Client: My target is a BON domain-containing protein from Gammaproteobacteria, possibly one domain of a longer chain.
Target sequence: MSTQQSTREAITDGVITAKVRAALGEDSITASYDIRVETLAGIVELSGFVGTDIVRIEALHVTEHVHGVLRVQDLLDVRSCD
I have a 73-residue minibinder against it.
Starting binder sequence: MSIAEIEREARRVKATIDEIAIALRRLIALQMKDPGDKEIFRQAMELLKIYQKHEVRYSELMREAEEKKAAAQ

Here is the predicted structure of the unmutated complex.
Amino acid sequence: MSTQQSTREAITDGVITAKVRAALGEDSITASYDIRVETLAGIVELSGFVGTDIVRIEALHVTEHVHGVLRVQDLLDVRSCD
Amino acid sequence: MSIAEIEREARRVKATIDEIAIALRRLIALQMKDPGDKEIFRQAMELLKIYQKHEVRYSELMREAEEKKAAAQ
Repeated sequence: MSTQQSTREAITDGVITAKVRAALGEDSITASYDIRVETLAGIVELSGFVGTDIVRIEALHVTEHVHGVLRVQDLLDVRSCD
Repeated sequence: MSIAEIEREARRVKATIDEIAIALRRLIALQMKDPGDKEIFRQAMELLKIYQKHEVRYSELMREAEEKKAAAQ
């Protein structure tokens, strides 16, 4: 078992996290929300508060289309501020 | 966008830049240990492009905020 293989997996997850955060910030619908992004073994977990189900669905869509993402876990909490 | 909204977005863009920089440094360190791995190099070049795009975006937001502050005087 190689220590470099475990390190490579952690670095790859970090790259995915960086790409997901960048994509969410570039998307006009999700850009204004503080969405937390965590990646473990290609599985991306989104958490935090969003304003509507539309934003929630868009965040999931943007994330699952990032190269390297195997699965998206939805832990977003929809909170209306009307 | 209001000045406050511009500054909030700038902070988010800056946080993303900082995270990209961390990932890029780790990729470069990994590349040094395995210099023949073309996939590591490809990932690093992809992140560098994203990094540069966000630096431009950050600069644009800071300029817009300063322009709005000047217009409000």
What does the site look like?

Consultant: It is mostly one helical face of the target, from Arg8 to Glu26, joined by the loop from Ala31 to Asp34 and by His67. Nonpolar residues such as Ile11, Val15 and Ala22 sit among charged ones: Arg8, Lys19 and Arg21 are positive, Glu26 and Asp34 negative. Two binder helices cover it in the model. On helix 1, Leu27 and Leu30 rest on the target's Ile11, while Arg12 and Glu19 pair with Asp34 and Arg21. On helix 2, Leu47 meets Val15. All structures and binding verdicts here are computed, drawn from scoring of modelled interfaces and not from measurement.

Client: Suppose someone swaps in p.Thr16Arg and p.Ile50Tyr. Thr16, on helix 1, lies against the target's Ala22; Ile50, on helix 2, lies against Lys19. Is that an upgrade for binding?

Consultant: No, a downgrade is predicted, so the working design stays as it is. Arg16 now leans on the target's Gly25, and Tyr50 reaches Lys19, Ala22 and Glu26, while binder Lys53 loses its packing on Glu26. Perhaps two larger side chains crowd this patch, but the pair can't be separated.

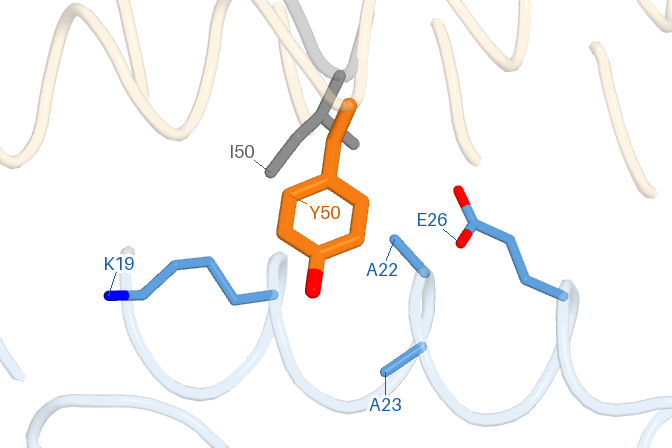
Close-up of p.Ile50Tyr, with the old side chain in gray, the new one in orange and the target's Lys19, Ala22, Ala23 and Glu26 in blue. Only one of the repeated predictions is pictured each time, with dashes for its possible hydrogen bonds; the text counts only contacts that most of the models share.

Client: Would you expect p.Arg26His to help the binder engage the target? Arg26 is on helix 1, packed on the target's Ile11.

Consultant: No, it is expected to hinder engagement, and the substitution is dropped. His26 still touches Ile11, but the neighbouring binder Leu27 loses its own contact there. The shorter histidine probably covers less of that nonpolar surface than arginine's long chain.

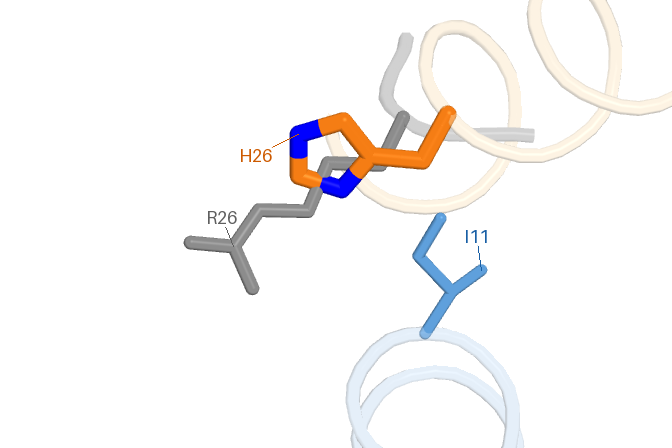
Close-up of p.Arg26His beside the target's Ile11.

Client: How do you rate p.Glu46Asp with p.Ile50Val? Both are on helix 2 and both meet the target's Lys19, Glu46 through a salt bridge as well as packing.

Consultant: Harmful, most likely, by the model's reckoning; the working design is unchanged. Asp46 only grazes Lys19 and His67, and Val50 has just a faint touch on Ala22. Aspartate keeps the charge but is shorter, which may be why the salt bridge goes. Arg12's pairing with Asp34 also disappears, and the two substitutions share the blame.

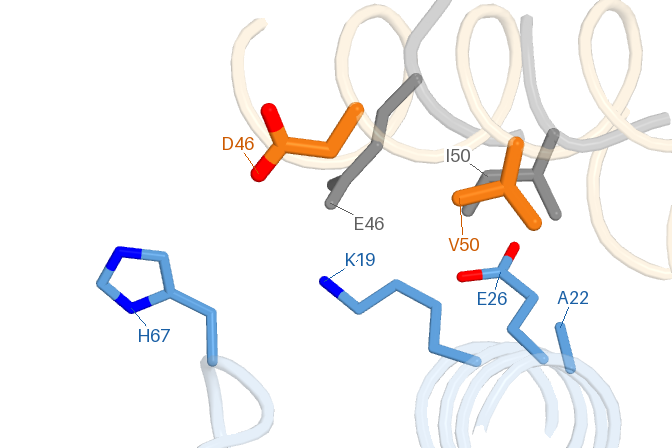
Close-up of p.Glu46Asp and p.Ile50Val with the target's Lys19, Ala22, Glu26 and His67.

Client: True or false: compared with the working design, p.Glu19Lys plus p.Ala23Lys changes binding very little. On helix 1, Glu19 packs on the target's Ala18 and Arg21 and forms a salt bridge with Arg21; Ala23 sits on Val15.

Consultant: False; binding is predicted to deteriorate badly, and neither substitution is kept. The model finds no dependable placement for the variant. A likely contributor is charge: Lys19 sets positive against the target's positive Arg21. Lys23 also puts a long charged chain where a small nonpolar one met Val15.

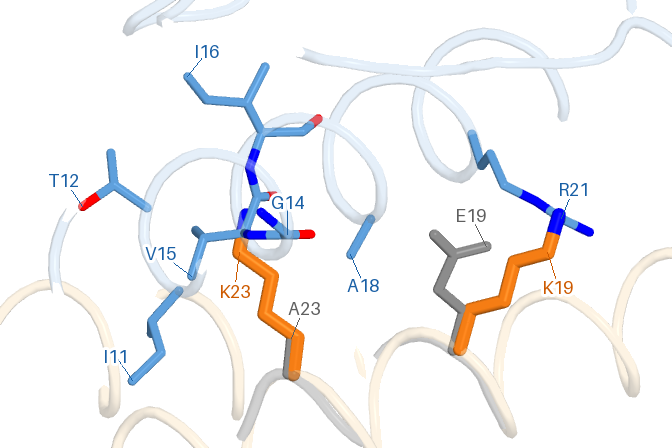
Close-up of p.Glu19Lys and p.Ala23Lys, with the variant laid onto the earlier design's pose, near the target's Ile11, Thr12, Gly14, Val15, Ile16, Ala18 and Arg21.

Client: Can I order p.Ala23Pro with p.Gln31Glu without worrying about losing binding? Ala23 touches the target's Val15; Gln31, near the end of helix 1, has no steady contact.

Consultant: No, the prediction is a large drop, and the working design stands. Again the complex can't be modelled with confidence. Proline fits poorly inside a helix, so Pro23 is the natural suspect, though this variant alone doesn't prove it.

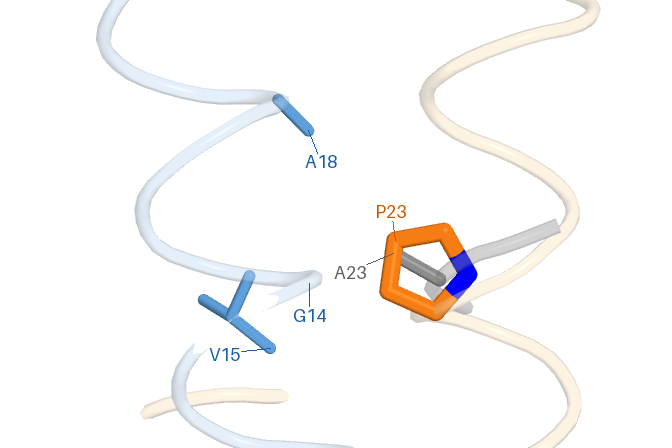
Close-up of p.Ala23Pro with the target's Gly14, Val15 and Ala18.

Client: Is the interaction likely to be reinforced by p.Lys53Tyr? Lys53, on helix 2, packs on the target's Glu26 and forms a salt bridge with it.

Consultant: No, it is likely undermined, and severely, according to the model. The substitution is not carried forward. No trustworthy arrangement of the two proteins emerges, so there are no new contacts to read. Tyrosine has no positive charge to offer Glu26, which may matter here.

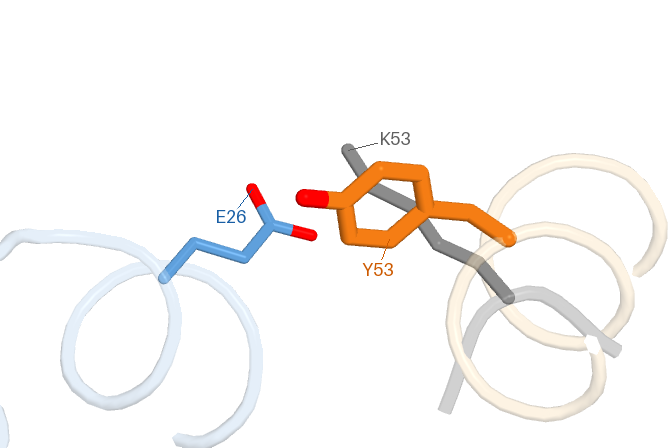
Close-up of p.Lys53Tyr beside the target's Glu26.

Client: Suppose someone swaps in p.Gln43Met and p.His54Thr, both on helix 2. Gln43 only brushes the target's Val15, while His54 packs on Ala22 and Glu26. Is that an upgrade?

Consultant: Yes, a predicted upgrade, and this variant becomes the working design. Met43 now packs firmly on Val15, whereas Thr54 makes no steady contact. Nonpolar methionine plausibly suits valine better than glutamine does, but the two substitutions arrive together, so the credit stays shared.

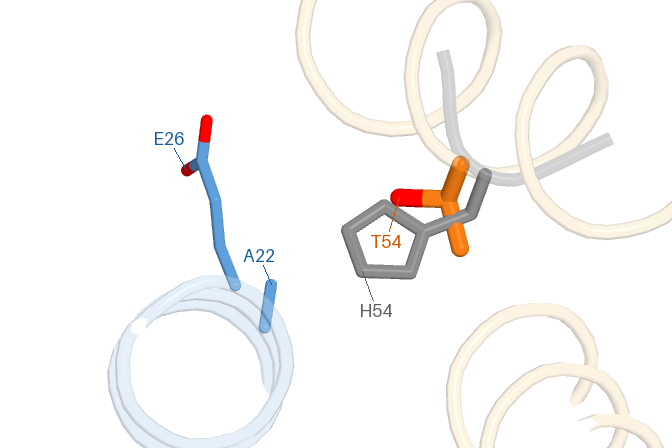
Close-up of p.His54Thr with the target's Ala22 and Glu26.

Client: Would you expect p.Arg12Lys and p.Asp37Asn to help from here? Arg12, on helix 1, hydrogen-bonds to the backbone of the target's Ala31, packs on Ser32 and pairs with Asp34. Asp37, in the loop between the helices, forms a salt bridge with Arg8.

Consultant: No, together they are expected to hinder engagement greatly, so the working design keeps both original residues. The model loses its grip on how the partners fit. Lys12 preserves its charge, but Asn37 is neutral and can't form a salt bridge with Arg8; that loss may contribute.

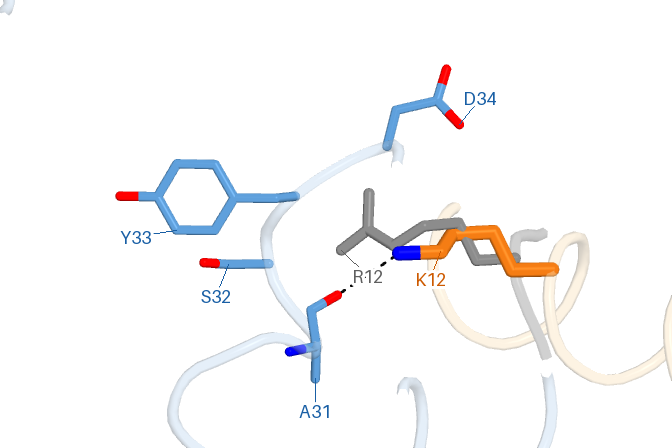
Close-up of p.Arg12Lys with the target's Ala31, Ser32, Tyr33 and Asp34.

Client: Rate p.Glu39Asp for me. Glu39 is at the start of helix 2 and has no steady contact with the target.

Consultant: Neutral, most likely; the model sees about the same binding, and the substitution isn't adopted. Asp39 gains a salt bridge with the target's Arg8, and binder Glu19 gains packing on Arg21. The added contacts bring no clear predicted benefit, and the model doesn't show why.

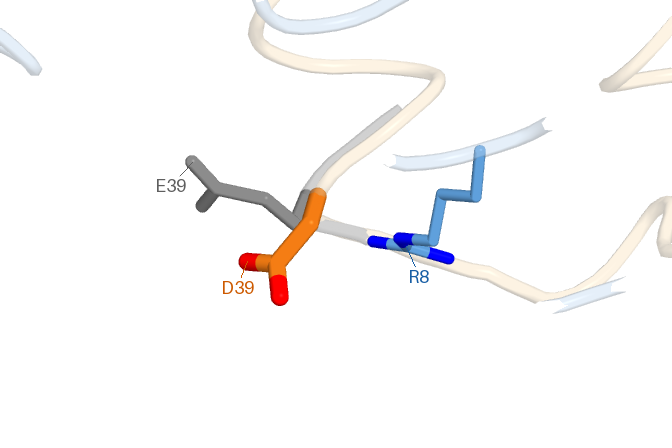
Close-up of p.Glu39Asp beside the target's Arg8.

Client: True or false: p.Ala23Pro with p.Ala65Leu changes binding very little. Ala23 still sits on the target's Val15, and Ala65, far along helix 2, touches nothing on the target.

Consultant: False; binding is predicted to deteriorate greatly, and the working design is retained. This time Pro23 does pack on Gly14 and Val15, while Leu65 remains without contact. Elsewhere, Leu30 loses Arg8 and Glu46 loses its packing on Lys19. Helix strain from proline would fit both variants that carry it, though each has a companion substitution.

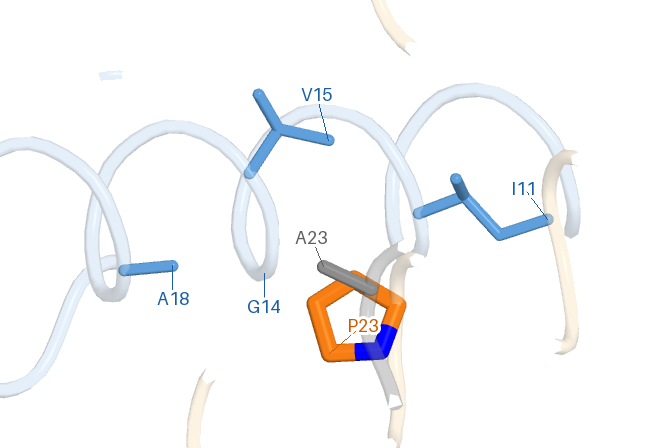
Close-up of p.Ala23Pro with the target's Ile11, Gly14, Val15 and Ala18.

Client: Can I order p.Ser59Ala without worrying about losing binding? Ser59 is on helix 2, out of steady contact.

Consultant: Yes, binding is predicted to hold steady, with no gain that would make it the new working design. Ala59 touches nothing on the target either. Small shifts elsewhere, a hydrogen bond from Arg12 to the backbone of Ser32 and the loss of Leu47's packing on Lys19, leave the verdict level. That is unsurprising for a small change away from the interface.

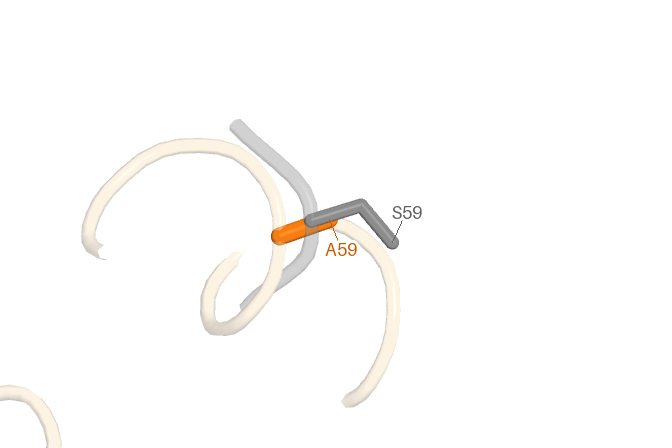
Close-up of p.Ser59Ala, with no target residue near enough to be drawn.

Client: Is the interaction likely to be reinforced by p.Thr16Ile, p.Met43Gln, p.Ile50Thr and p.Glu60Lys? Thr16 packs on the target's Arg21 and Ala22, Met43 on Val15 and Ile50 on Lys19; Glu60, on helix 2, has no contact.

Consultant: No, it is likely undermined, by a wide margin in the model, and none of the four is kept. Ile16 holds the same two neighbours, but Gln43 and Thr50 make only glancing contact, with Val15 and Ala22 respectively. Lys60 stays clear of the target. Putting a polar side chain back against Val15 may be part of the problem, but four substitutions together leave it unproven.

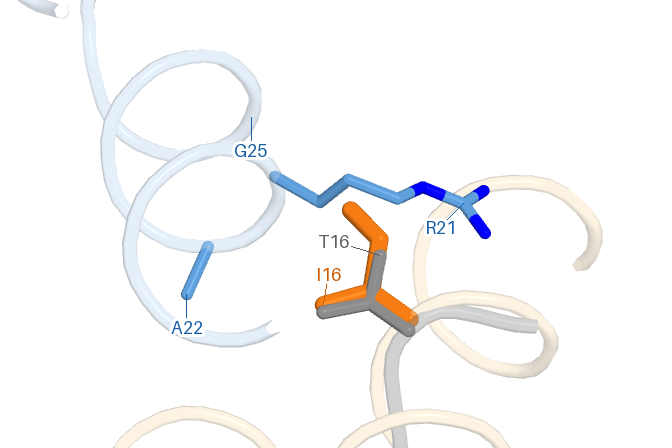
Close-up of p.Thr16Ile with the target's Arg21, Ala22 and Gly25.

Client: Suppose someone swaps in p.Phe41Gln, p.Ala44His, p.Lys49Ala and p.Ile50Thr, all on helix 2. Only Ile50 has a steady contact, with the target's Lys19. Is that an upgrade?

Consultant: Yes, the model predicts an upgrade, and all four enter the working design. Gln41, His44 and Ala49 still make no contact, and Thr50 lightly touches Lys19 and Ala22. Glu19 gains packing on Arg21 and Glu46 a hydrogen bond with His67, but Met43 loses Val15. These mixed changes don't explain the gain or show which substitution matters.

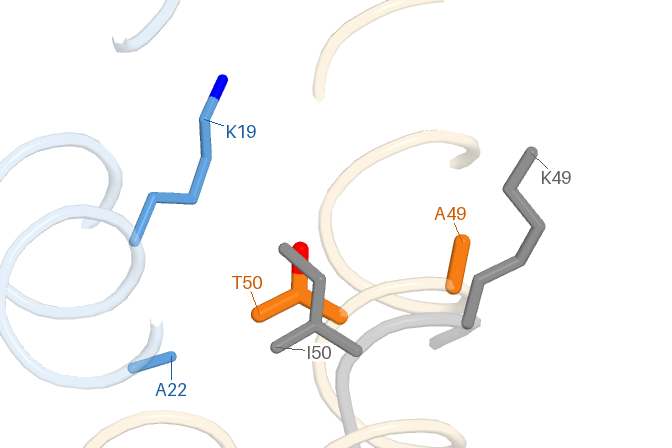
Close-up of p.Ile50Thr and p.Lys49Ala with the target's Lys19 and Ala22.

Client: Would you expect p.Tyr51Gln to help? Tyr51 is on helix 2 and doesn't steadily touch the target.

Consultant: Yes, it is expected to help, and since it is the only change, the predicted gain belongs to it. The variant becomes the working design. Gln51 makes no contact either, and the model even loses Lys53's salt bridge with Glu26 and Glu46's hydrogen bond with His67. The contacts leave the improvement unexplained.

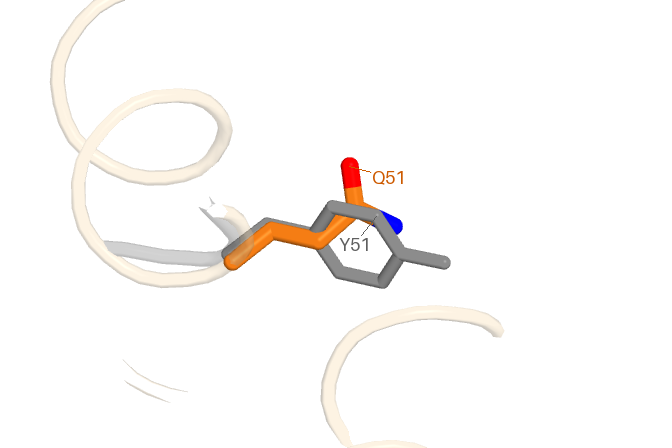
Close-up of p.Tyr51Gln, with no target residue near enough to be drawn.

Client: Rate p.Arg12Glu, p.Glu19Arg, p.Glu39Ile and p.Ile40Lys together. Arg12 bonds to the backbone of the target's Ala31 and Ser32 and packs on Asp34; Glu19 pairs with Arg21; Glu39 grazes Arg8 and His67; Ile40, on helix 2, packs on Arg8.

Consultant: Harmful, most likely, and strongly so in the model; the working design is untouched. No credible bound pose survives. Three of the substitutions place like charges together: Glu12 near Asp34, Arg19 near Arg21 and Lys40 near Arg8. Repulsion is a reasonable inference, though their shares can't be divided.

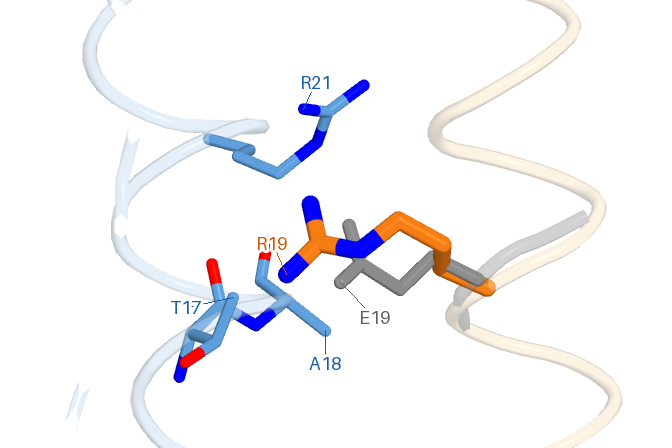
Close-up of p.Glu19Arg, with the variant laid onto the earlier design's pose, near the target's Thr17, Ala18 and Arg21.

Client: True or false: p.Ala15Lys, p.Arg26Ile, p.Met43Gln and p.Leu47Met change binding very little. Ala15, on helix 1, grazes the target's Arg21; Arg26 packs on Ile11, Met43 now on Thr12, and Leu47 on Val15.

Consultant: False; binding is predicted to deteriorate sharply, and the working design stays put. The model can't place this variant reliably. Lys15 brings positive charge towards Arg21, which may hurt, but nothing separates it from the other three.

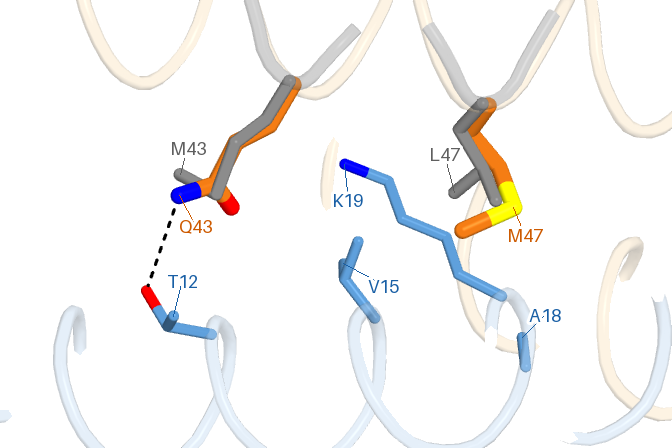
Close-up of p.Leu47Met and p.Met43Gln with the target's Thr12, Val15, Ala18 and Lys19.

Client: So which design finishes as the best?

Consultant: The one that took in p.Tyr51Gln. It also carries p.Phe41Gln, p.Gln43Met, p.Ala44His, p.Lys49Ala, p.Ile50Thr and p.His54Thr, and is predicted to bind far better than the starting design. Whether it truly binds is unknown.
Final binder sequence: MSIAEIEREARRVKATIDEIAIALRRLIALQMKDPGDKEIQRMHMELLATQQKTEVRYSELMREAEEKKAAAQ

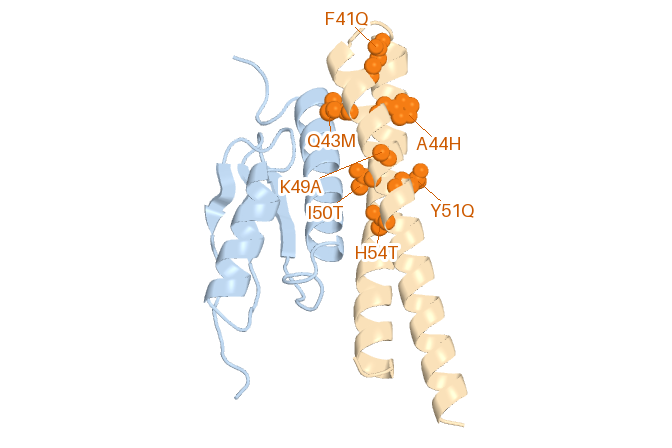
The whole final complex, with the target in pale blue, the binder in pale orange and the side chains that differ from the start as orange spheres.

Client: What does this target want from a binder?

Consultant: The predictions favor a nonpolar core with matched charges around it. In the final model, binder Ala23, Leu27 and Leu47 meet the target's Val15, and Leu27 and Leu30 cover Ile11. Keep position 23 small and nonpolar: lysine and proline there both appear only in variants predicted to be far worse. Position 26 favors arginine's long chain, since histidine alone is worse and isoleucine appears in a failing group.

Around that core, the model wants acids at 19, 37 and 46 facing the target's Arg21, Arg8 and Lys19, and arginine at 12 for the Ala31 to Asp34 loop. Avoid reversing those charges. Even milder changes, such as lysine at 12 or aspartate at 46, occur only in losing variants, though always with partners. Thr16 is also best left alone on present evidence.

Helix 2 calls for more caution. Methionine at 43 looks preferable to glutamine, but never in isolation. Threonine at 50 appears in both a losing and a winning group, so its value depends on context or company. Tyrosine at 53 is predicted to be very damaging, yet the final model lacks Lys53's salt bridge with Glu26, so that bond may not be the reason. Finally, don't judge by contacts alone: Gln51 helps in the prediction without touching the target, while Asp39 gains a salt bridge and changes little.